Designing a minibinder against a bacterial DNA polymerase beta subunit

A leucine on one of the target's helices offers its hydrophobic side chain to an incoming binder, with polar and charged residues nearby. The target is the bacterial DNA polymerase beta subunit, or possibly one domain of it, and the binder is a helical protein of 75 residues.

Target sequence: MGAMAFQDVPMAVEISSTLPDNLALERFCRRHHIVRLSVFGSAAREEIQPQSDVDFLVEYEAGHRHSLVALQQMEDELSELCGGRKVDLVNPRYLNPRLRDRILAEARLQYAEG

Starting binder: SPEERRRELEAELNEIGEFAMQQFGAIRRGEASIPRATARAMIAKLEGIIALSLDEALRQAARRLKRQLEDFLAQ

Backbone model:
Amino acid sequence: MGAMAFQDVPMAVEISSTLPDNLALERFCRRHHIVRLSVFGSAAREEIQPQSDVDFLVEYEAGHRHSLVALQQMEDELSELCGGRKVDLVNPRYLNPRLRDRILAEARLQYAEG
Amino acid sequence: SPEERRRELEAELNEIGEFAMQQFGAIRRGEASIPRATARAMIAKLEGIIALSLDEALRQAARRLKRQLEDFLAQ
Repeated sequence: MGAMAFQDVPMAVEISSTLPDNLALERFCRRHHIVRLSVFGSAAREEIQPQSDVDFLVEYEAGHRHSLVALQQMEDELSELCGGRKVDLVNPRYLNPRLRDRILAEARLQYAEG
Repeated sequence: SPEERRRELEAELNEIGEFAMQQFGAIRRGEASIPRATARAMIAKLEGIIALSLDEALRQAARRLKRQLEDFLAQ
């Protein structure tokens, strides 16, 4: 069983992908009151390098207030889900409208509550 | 009372954190900015929280945020 693992792993896919799987991400989003999570930047274009930060667009439940401790914990947890990469969590509410439109146009949805 | 003071420091910390934390990604990309005087005022408030809080988790969170603001001002 162990020796066969090398034959089953496509080289190009391994190099290009560091995003968490859907189930882990869904559990993370539900735990942290996230209603919508997308990637943008190099992750959305599949141009991630081994040390690249991962850019996320995040929208939270309406009226949800954030403690600083909770925000920092969430950032650390998401970083661990992304293989220890540094993550940026950007709330589109804090973007100017032109930038928001450009980022939304390139963003790739990872999670949305149903 | 010590309970009231802790609650007040935590509320102040969370207000600063909510304003600043959700902008750092955009700031690093040059897409947003915090006025430098505002960043310095936030640092001063964080220094006060660090000095006065008896809650180690609050102090650690404040130090981490202070470092991020200081890094912003150094650029």

Every structure and binding change here is computed, and none has been measured. Each round alters the working design, meaning the best binder so far, and substitutions are carried forward only where stated.

1. Problem: Suppose the binder takes R to K at position 28, R to H at position 29 and A to L at position 61. What happens to binding? Solution: It is predicted to weaken greatly. On the binder's first helix, K28 still pairs with target D88 and adds D55, but H29 loses the arginine's salt bridges to both. On the third helix, L61 lies against target L68 and Q72 without the alanine's backbone hydrogen bond to Q72. The pose shifts, and no substitution can be blamed alone.

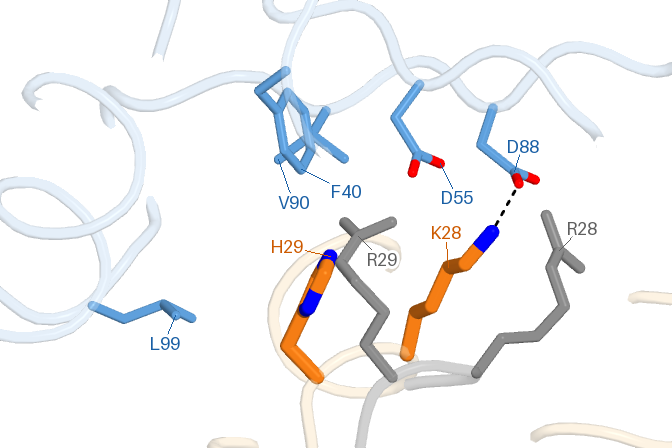
R to H at position 29 and R to K at position 28 near target F40, D55 and D88, with old side chains gray, new ones orange and target residues blue. These views use one predicted model apiece and draw its polar contacts as dashes; the text follows the consensus of the predictions, so the two can differ.

2. Problem: How does a variant with N to I at position 14, E to F at position 18 and R to K at position 64 stack up against the working design? Solution: Far behind in predicted binding, with no reliable placement on the target. Previously, binder N14 hydrogen-bonds to the backbone of target L68, binder E18 touches target H66, and binder R64 pairs with target E75 and D76. Disturbing these polar residues together may cost the binder its register.

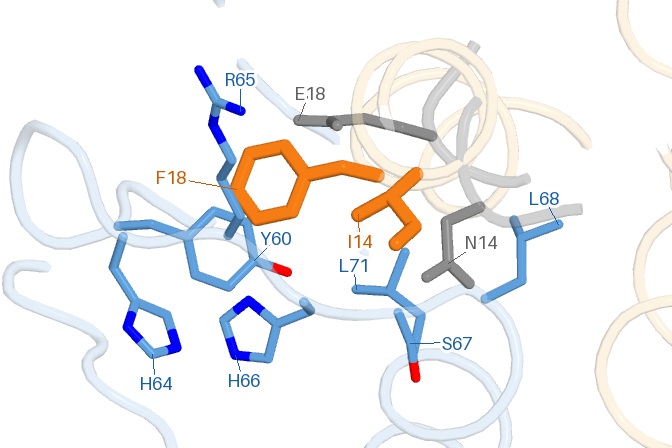
E to F at position 18 and N to I at position 14, with target H66, S67 and L68.

3. Problem: Could F to L at position 24 cost the binder some grip? Solution: No, the predicted grip tightens, and the substitution is kept. Neither side chain at this first-helix position steadily touches the target, so the effect seems indirect. Binder E18 and E31 gain hydrogen bonds to the backbones of target H66 and N96, and binder A26 meets target V90, though binder R29 loses its bridge to target D88.

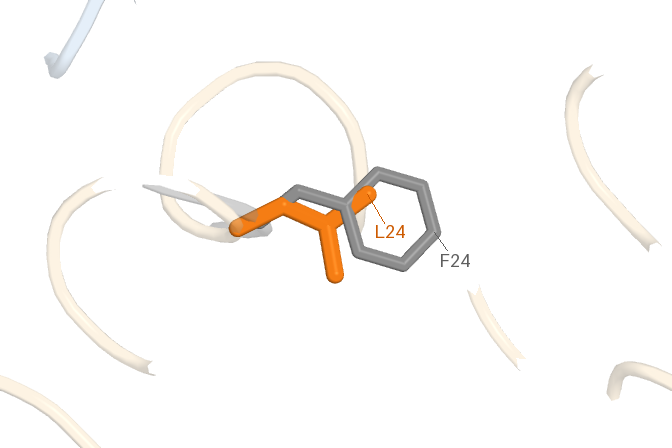
F to L at position 24, with no target residue close enough to draw.

4. Problem: Say whether E to D at position 31 raises binding. Solution: It doesn't; it lowers predicted binding. In this binder loop, glutamate rests on target L99 and I103 and makes a backbone hydrogen bond with N96. Aspartate keeps only L99. Since the charge is unchanged, the shorter reach is the likely cause.

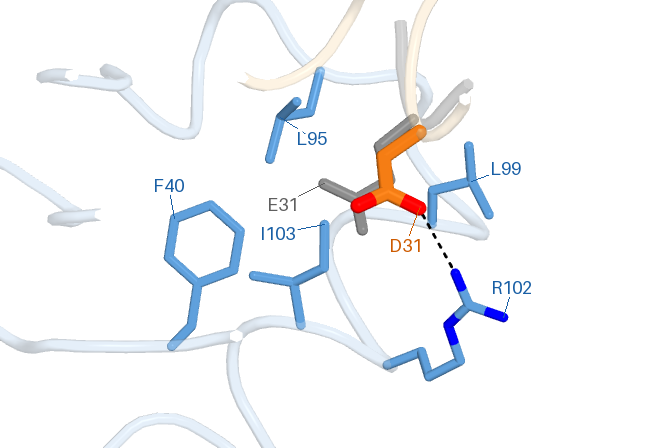
E to D at position 31, with target L95, L99 and I103.

5. Problem: Describe how the variant with E to R at position 12 binds. Solution: It is predicted to bind much more weakly than the working design. Neither residue at this first-helix position holds a target contact. Binder E18 trades its hydrogen bond to target H66 for a salt bridge with target R65, which hardly explains so large a drop.

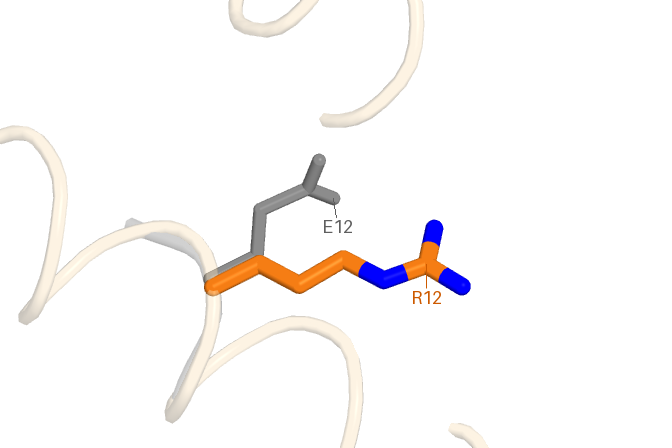
E to R at position 12, with no target residue in drawing range.

6. Problem: Suppose we introduce R to Q at position 6, I to E at position 16 and L to T at position 54. What happens to binding? Solution: It likely improves, and all three are kept. These first-helix and loop positions have no steady target contact before or after. Binder E18 leaves target H66 for L71, Y94 and a hydrogen bond to N91, while binder Q22 loses its bonds to N91. Credit cannot be divided among the substitutions.

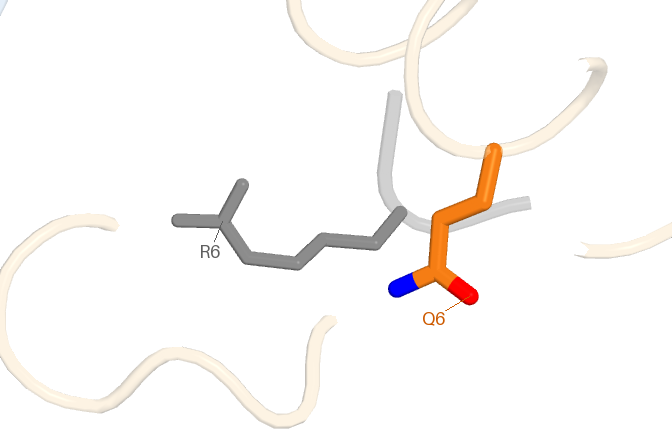
R to Q at position 6, with the old binder laid onto the new pose and no target residue close enough to draw.

7. Problem: How does S to P at position 33 stack up against the working design? Solution: Ahead in predicted binding, so it is carried forward. The position has no lasting target contact, but proline may stiffen its loop. Binder E15 gains a salt bridge with target R65, and binder L58 reaches target L68. Meanwhile, binder E18, R28 and R64 lose polar links to target N91, D88 and E75, respectively.

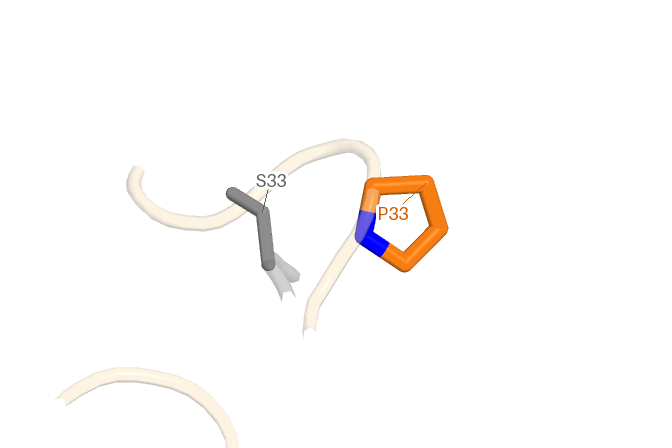
S to P at position 33, with the old binder overlaid on the new pose and no target residue in range.

8. Problem: Could R to Q at position 29 cost the binder some grip? Solution: Yes, the predicted grip loosens sharply. In the working design, this arginine lies against target F40 and D55 and again pairs with D88. Glutamine touches F40 and V90 but cannot form a salt bridge, and binder E18 and F19 lose target Y94. This acidic patch apparently favors a long, positive side chain, which also fits round 1.

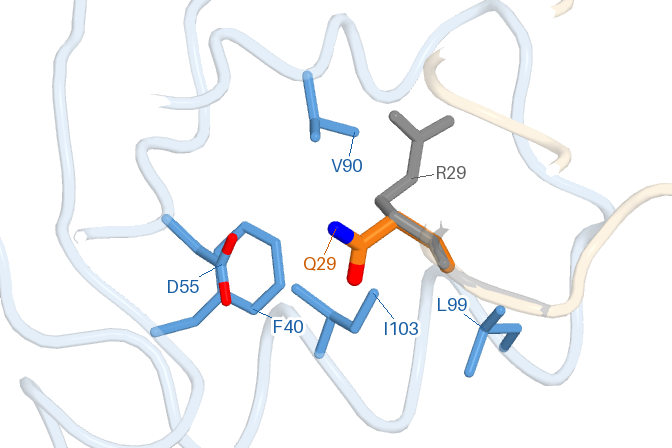
R to Q at position 29 near target F40, D55 and V90, with the old binder laid onto the new pose.

9. Problem: Say whether A to P at position 57, A to Y at position 61 and A to Q at position 62 together raise binding. Solution: They don't; predicted binding falls steeply. On the third helix, P57 and Q62 press more closely on target V69 and L68, respectively, but Y61 loses V69 and the backbone hydrogen bond to Q72. Binder M21 comes away from target L68, Q72 and E75. The combined bulk may prop the interface open.

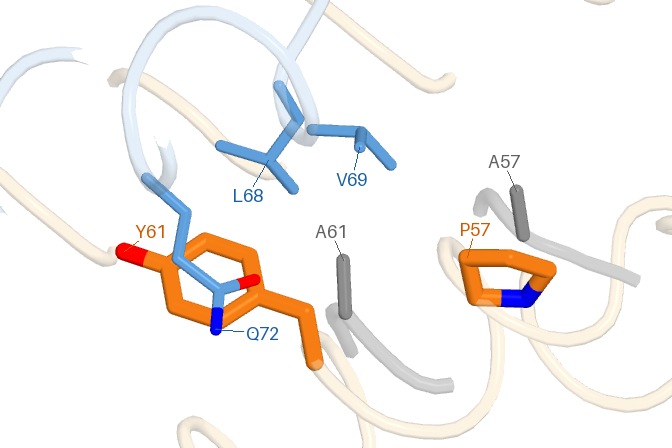
A to Y at position 61 and A to P at position 57, with target L68, V69 and Q72.

10. Problem: Describe how a variant with N to Y at position 14, E to K at position 18 and R to Y at position 64 binds. Solution: Far more weakly, by prediction, and its placement is uncertain. The original residues, in that order, hydrogen-bond to the backbone of target L68, rest on L71 and Y94, and pair with D76. As in round 2, their separate contributions remain unresolved.

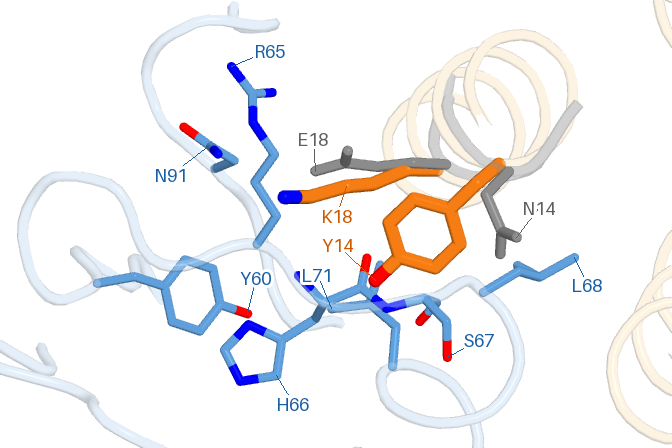
N to Y at position 14 and E to K at position 18 near target R65, S67 and L68, with the variant laid onto the earlier design's pose.

11. Problem: Suppose G to M at position 17 is introduced. What happens to binding? Solution: It probably weakens. Methionine extends from the first helix onto target L68, which glycine only grazes. However, binder N14 loses target S67 and its hydrogen bond to L68, and binder L58 also loses L68. The new side chain seems to crowd out its neighbours.

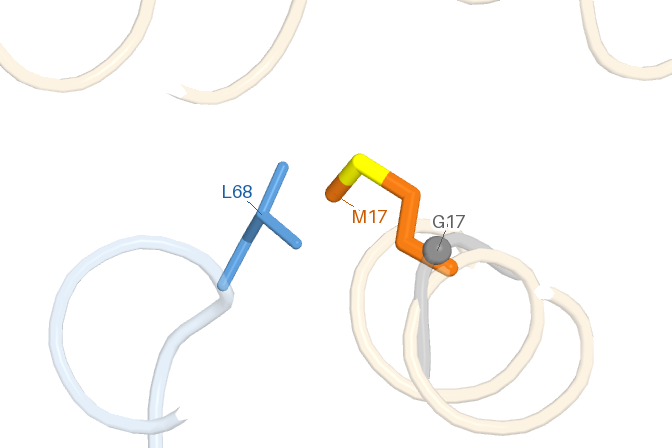
G to M at position 17, with target L68.

12. Problem: How does R to K at position 28 stack up on its own? Solution: Roughly level in predicted binding, so the working design stays. The arginine sits near the like charge of target K86, whereas lysine pairs with target D53 and D88. These bridges bring no clear gain, perhaps because exposed charges already interact well with water.

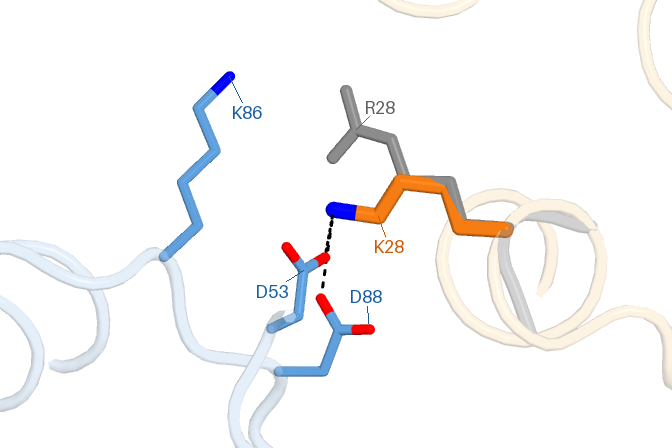
R to K at position 28, with target D53, K86 and D88.

13. Problem: Could L to E at position 65 cost the binder some grip? Solution: No, the predicted grip stays about as before, and the working design is unchanged. Both side chains on the third helix merely brush target L68 and Q72, so there seems little packing to lose. Binder R28 regains its bridge to target D88 without evident benefit.

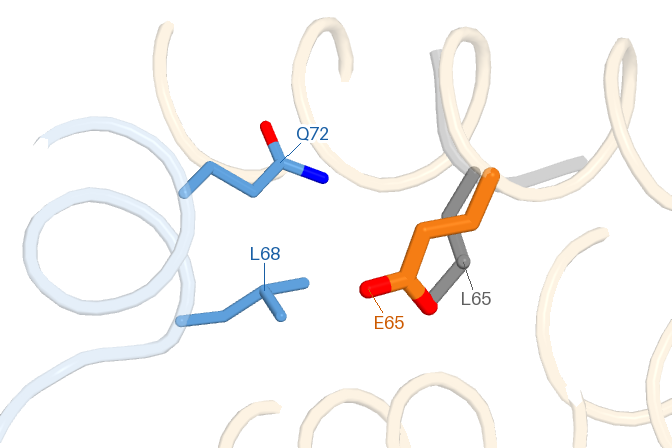
L to E at position 65, with target L68 and Q72.

14. Problem: Say whether E to R at position 18 raises binding. Solution: It doesn't; predicted binding drops greatly. Arginine keeps target L71 and hydrogen-bonds to the backbone of H66, but it loses Y94 and brings positive charge close to target R65. Repulsion plausibly contributes, though it would not account for the uncharged phenylalanine variant in round 2.

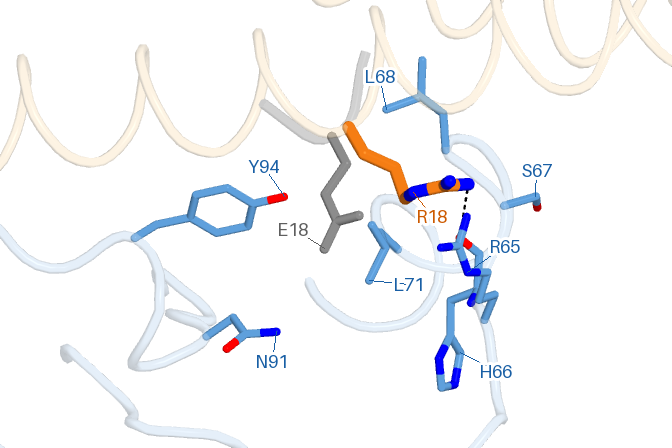
E to R at position 18, with target R65, H66, L71 and Y94.

15. Problem: Describe how a variant with E to I at position 18, R to P at position 29 and A to M at position 61 binds. Solution: It is expected to bind far more weakly, and no dependable pose emerges. It replaces the residues that meet target L71 and Y94, pair with D88, and nestle against L68 and V69. Proline may also distort the first helix, but no single cause is isolated.

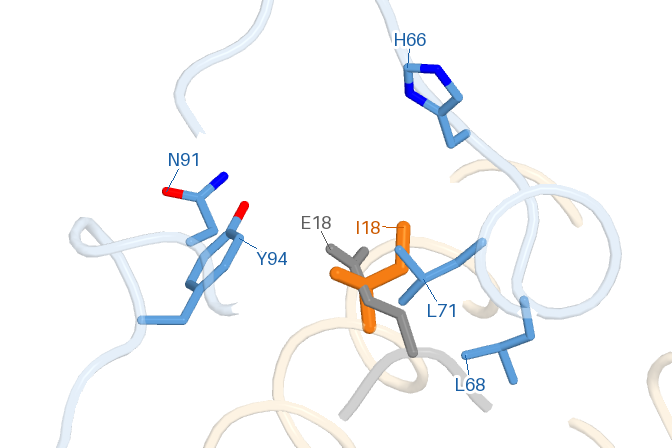
E to I at position 18, with target L71, N91 and Y94.

16. Problem: Suppose A to S at position 61 is introduced. What happens to binding? Solution: It probably weakens. Serine retains the alanine's contacts with target L68, V69 and Q72 and adds a hydrogen bond to Q72, but binder L58 loses L68. A hydroxyl may be costly to bury here. Together with the bulkier variants, this suggests a preference for a small, nonpolar side chain.

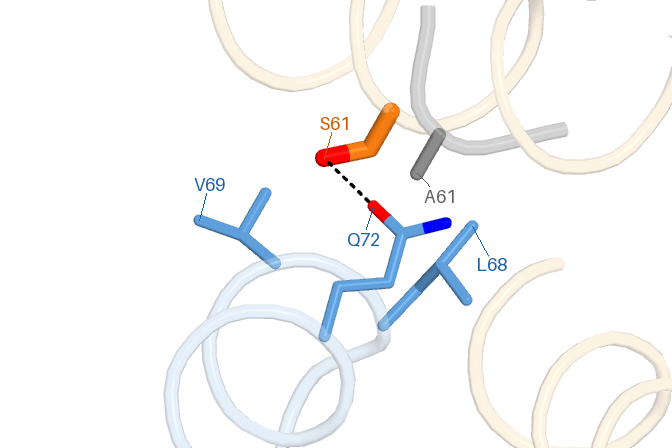
A to S at position 61, with target L68, V69 and Q72.

17. Problem: How does L to H at position 65 stack up against the working design? Solution: Far behind in predicted binding. Histidine, like leucine, only skims target L68 and Q72, while binder E15 loses its bridge to target R65. Since glutamate is tolerated here, polarity alone is no explanation, and the local contacts leave the drop unexplained.

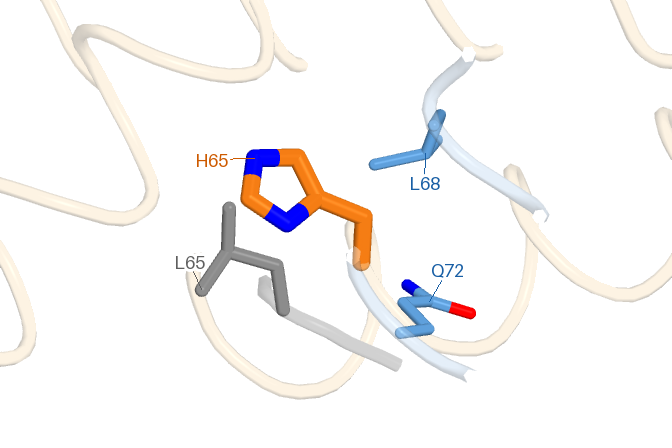
L to H at position 65, with target L68 and Q72.

The best design overall comes from round 7 and is predicted to bind far better than the start, with a confidently modelled interface. It carries R to Q at position 6, I to E at position 16, F to L at position 24, S to P at position 33 and L to T at position 54, none of which steadily touches the target.

Final binder: SPEERQRELEAELNEEGEFAMQQLGAIRRGEAPIPRATARAMIAKLEGIIALSTDEALRQAARRLKRQLEDFLAQ

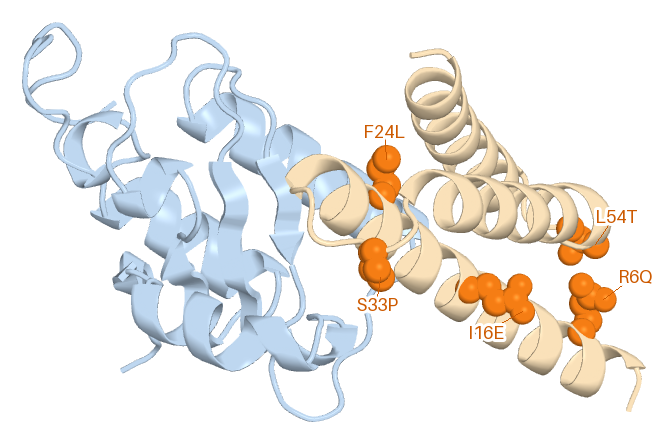
The final complex, with the target pale blue, the binder pale orange and side chains that differ from the start as orange spheres.

The predictions favor a binder that surrounds target L68 closely with M21, L58 and a small, nonpolar A61, leaving room at G17 and letting N14 hydrogen-bond to the target backbone. They favor glutamate at binder position 18, against target L71 and Y94, arginine at 29 for target F40, D55 and D88, and glutamate's reach at 31 for target L99. Binder F19 and Q22 also cover target Y94, while binder E15 and R64 pair with target R65 and D76, though none of these is tested alone.

The predictions discourage positive charge at binder position 18, a neutral replacement at 29, shortening at 31, bulk at 17, and a hydroxyl or probably bulk at 61. Arginine at 12 and histidine at 65 also fare poorly, for unclear reasons. Added contacts do not guarantee tighter predicted binding, and the gains here all come from positions outside the direct interface.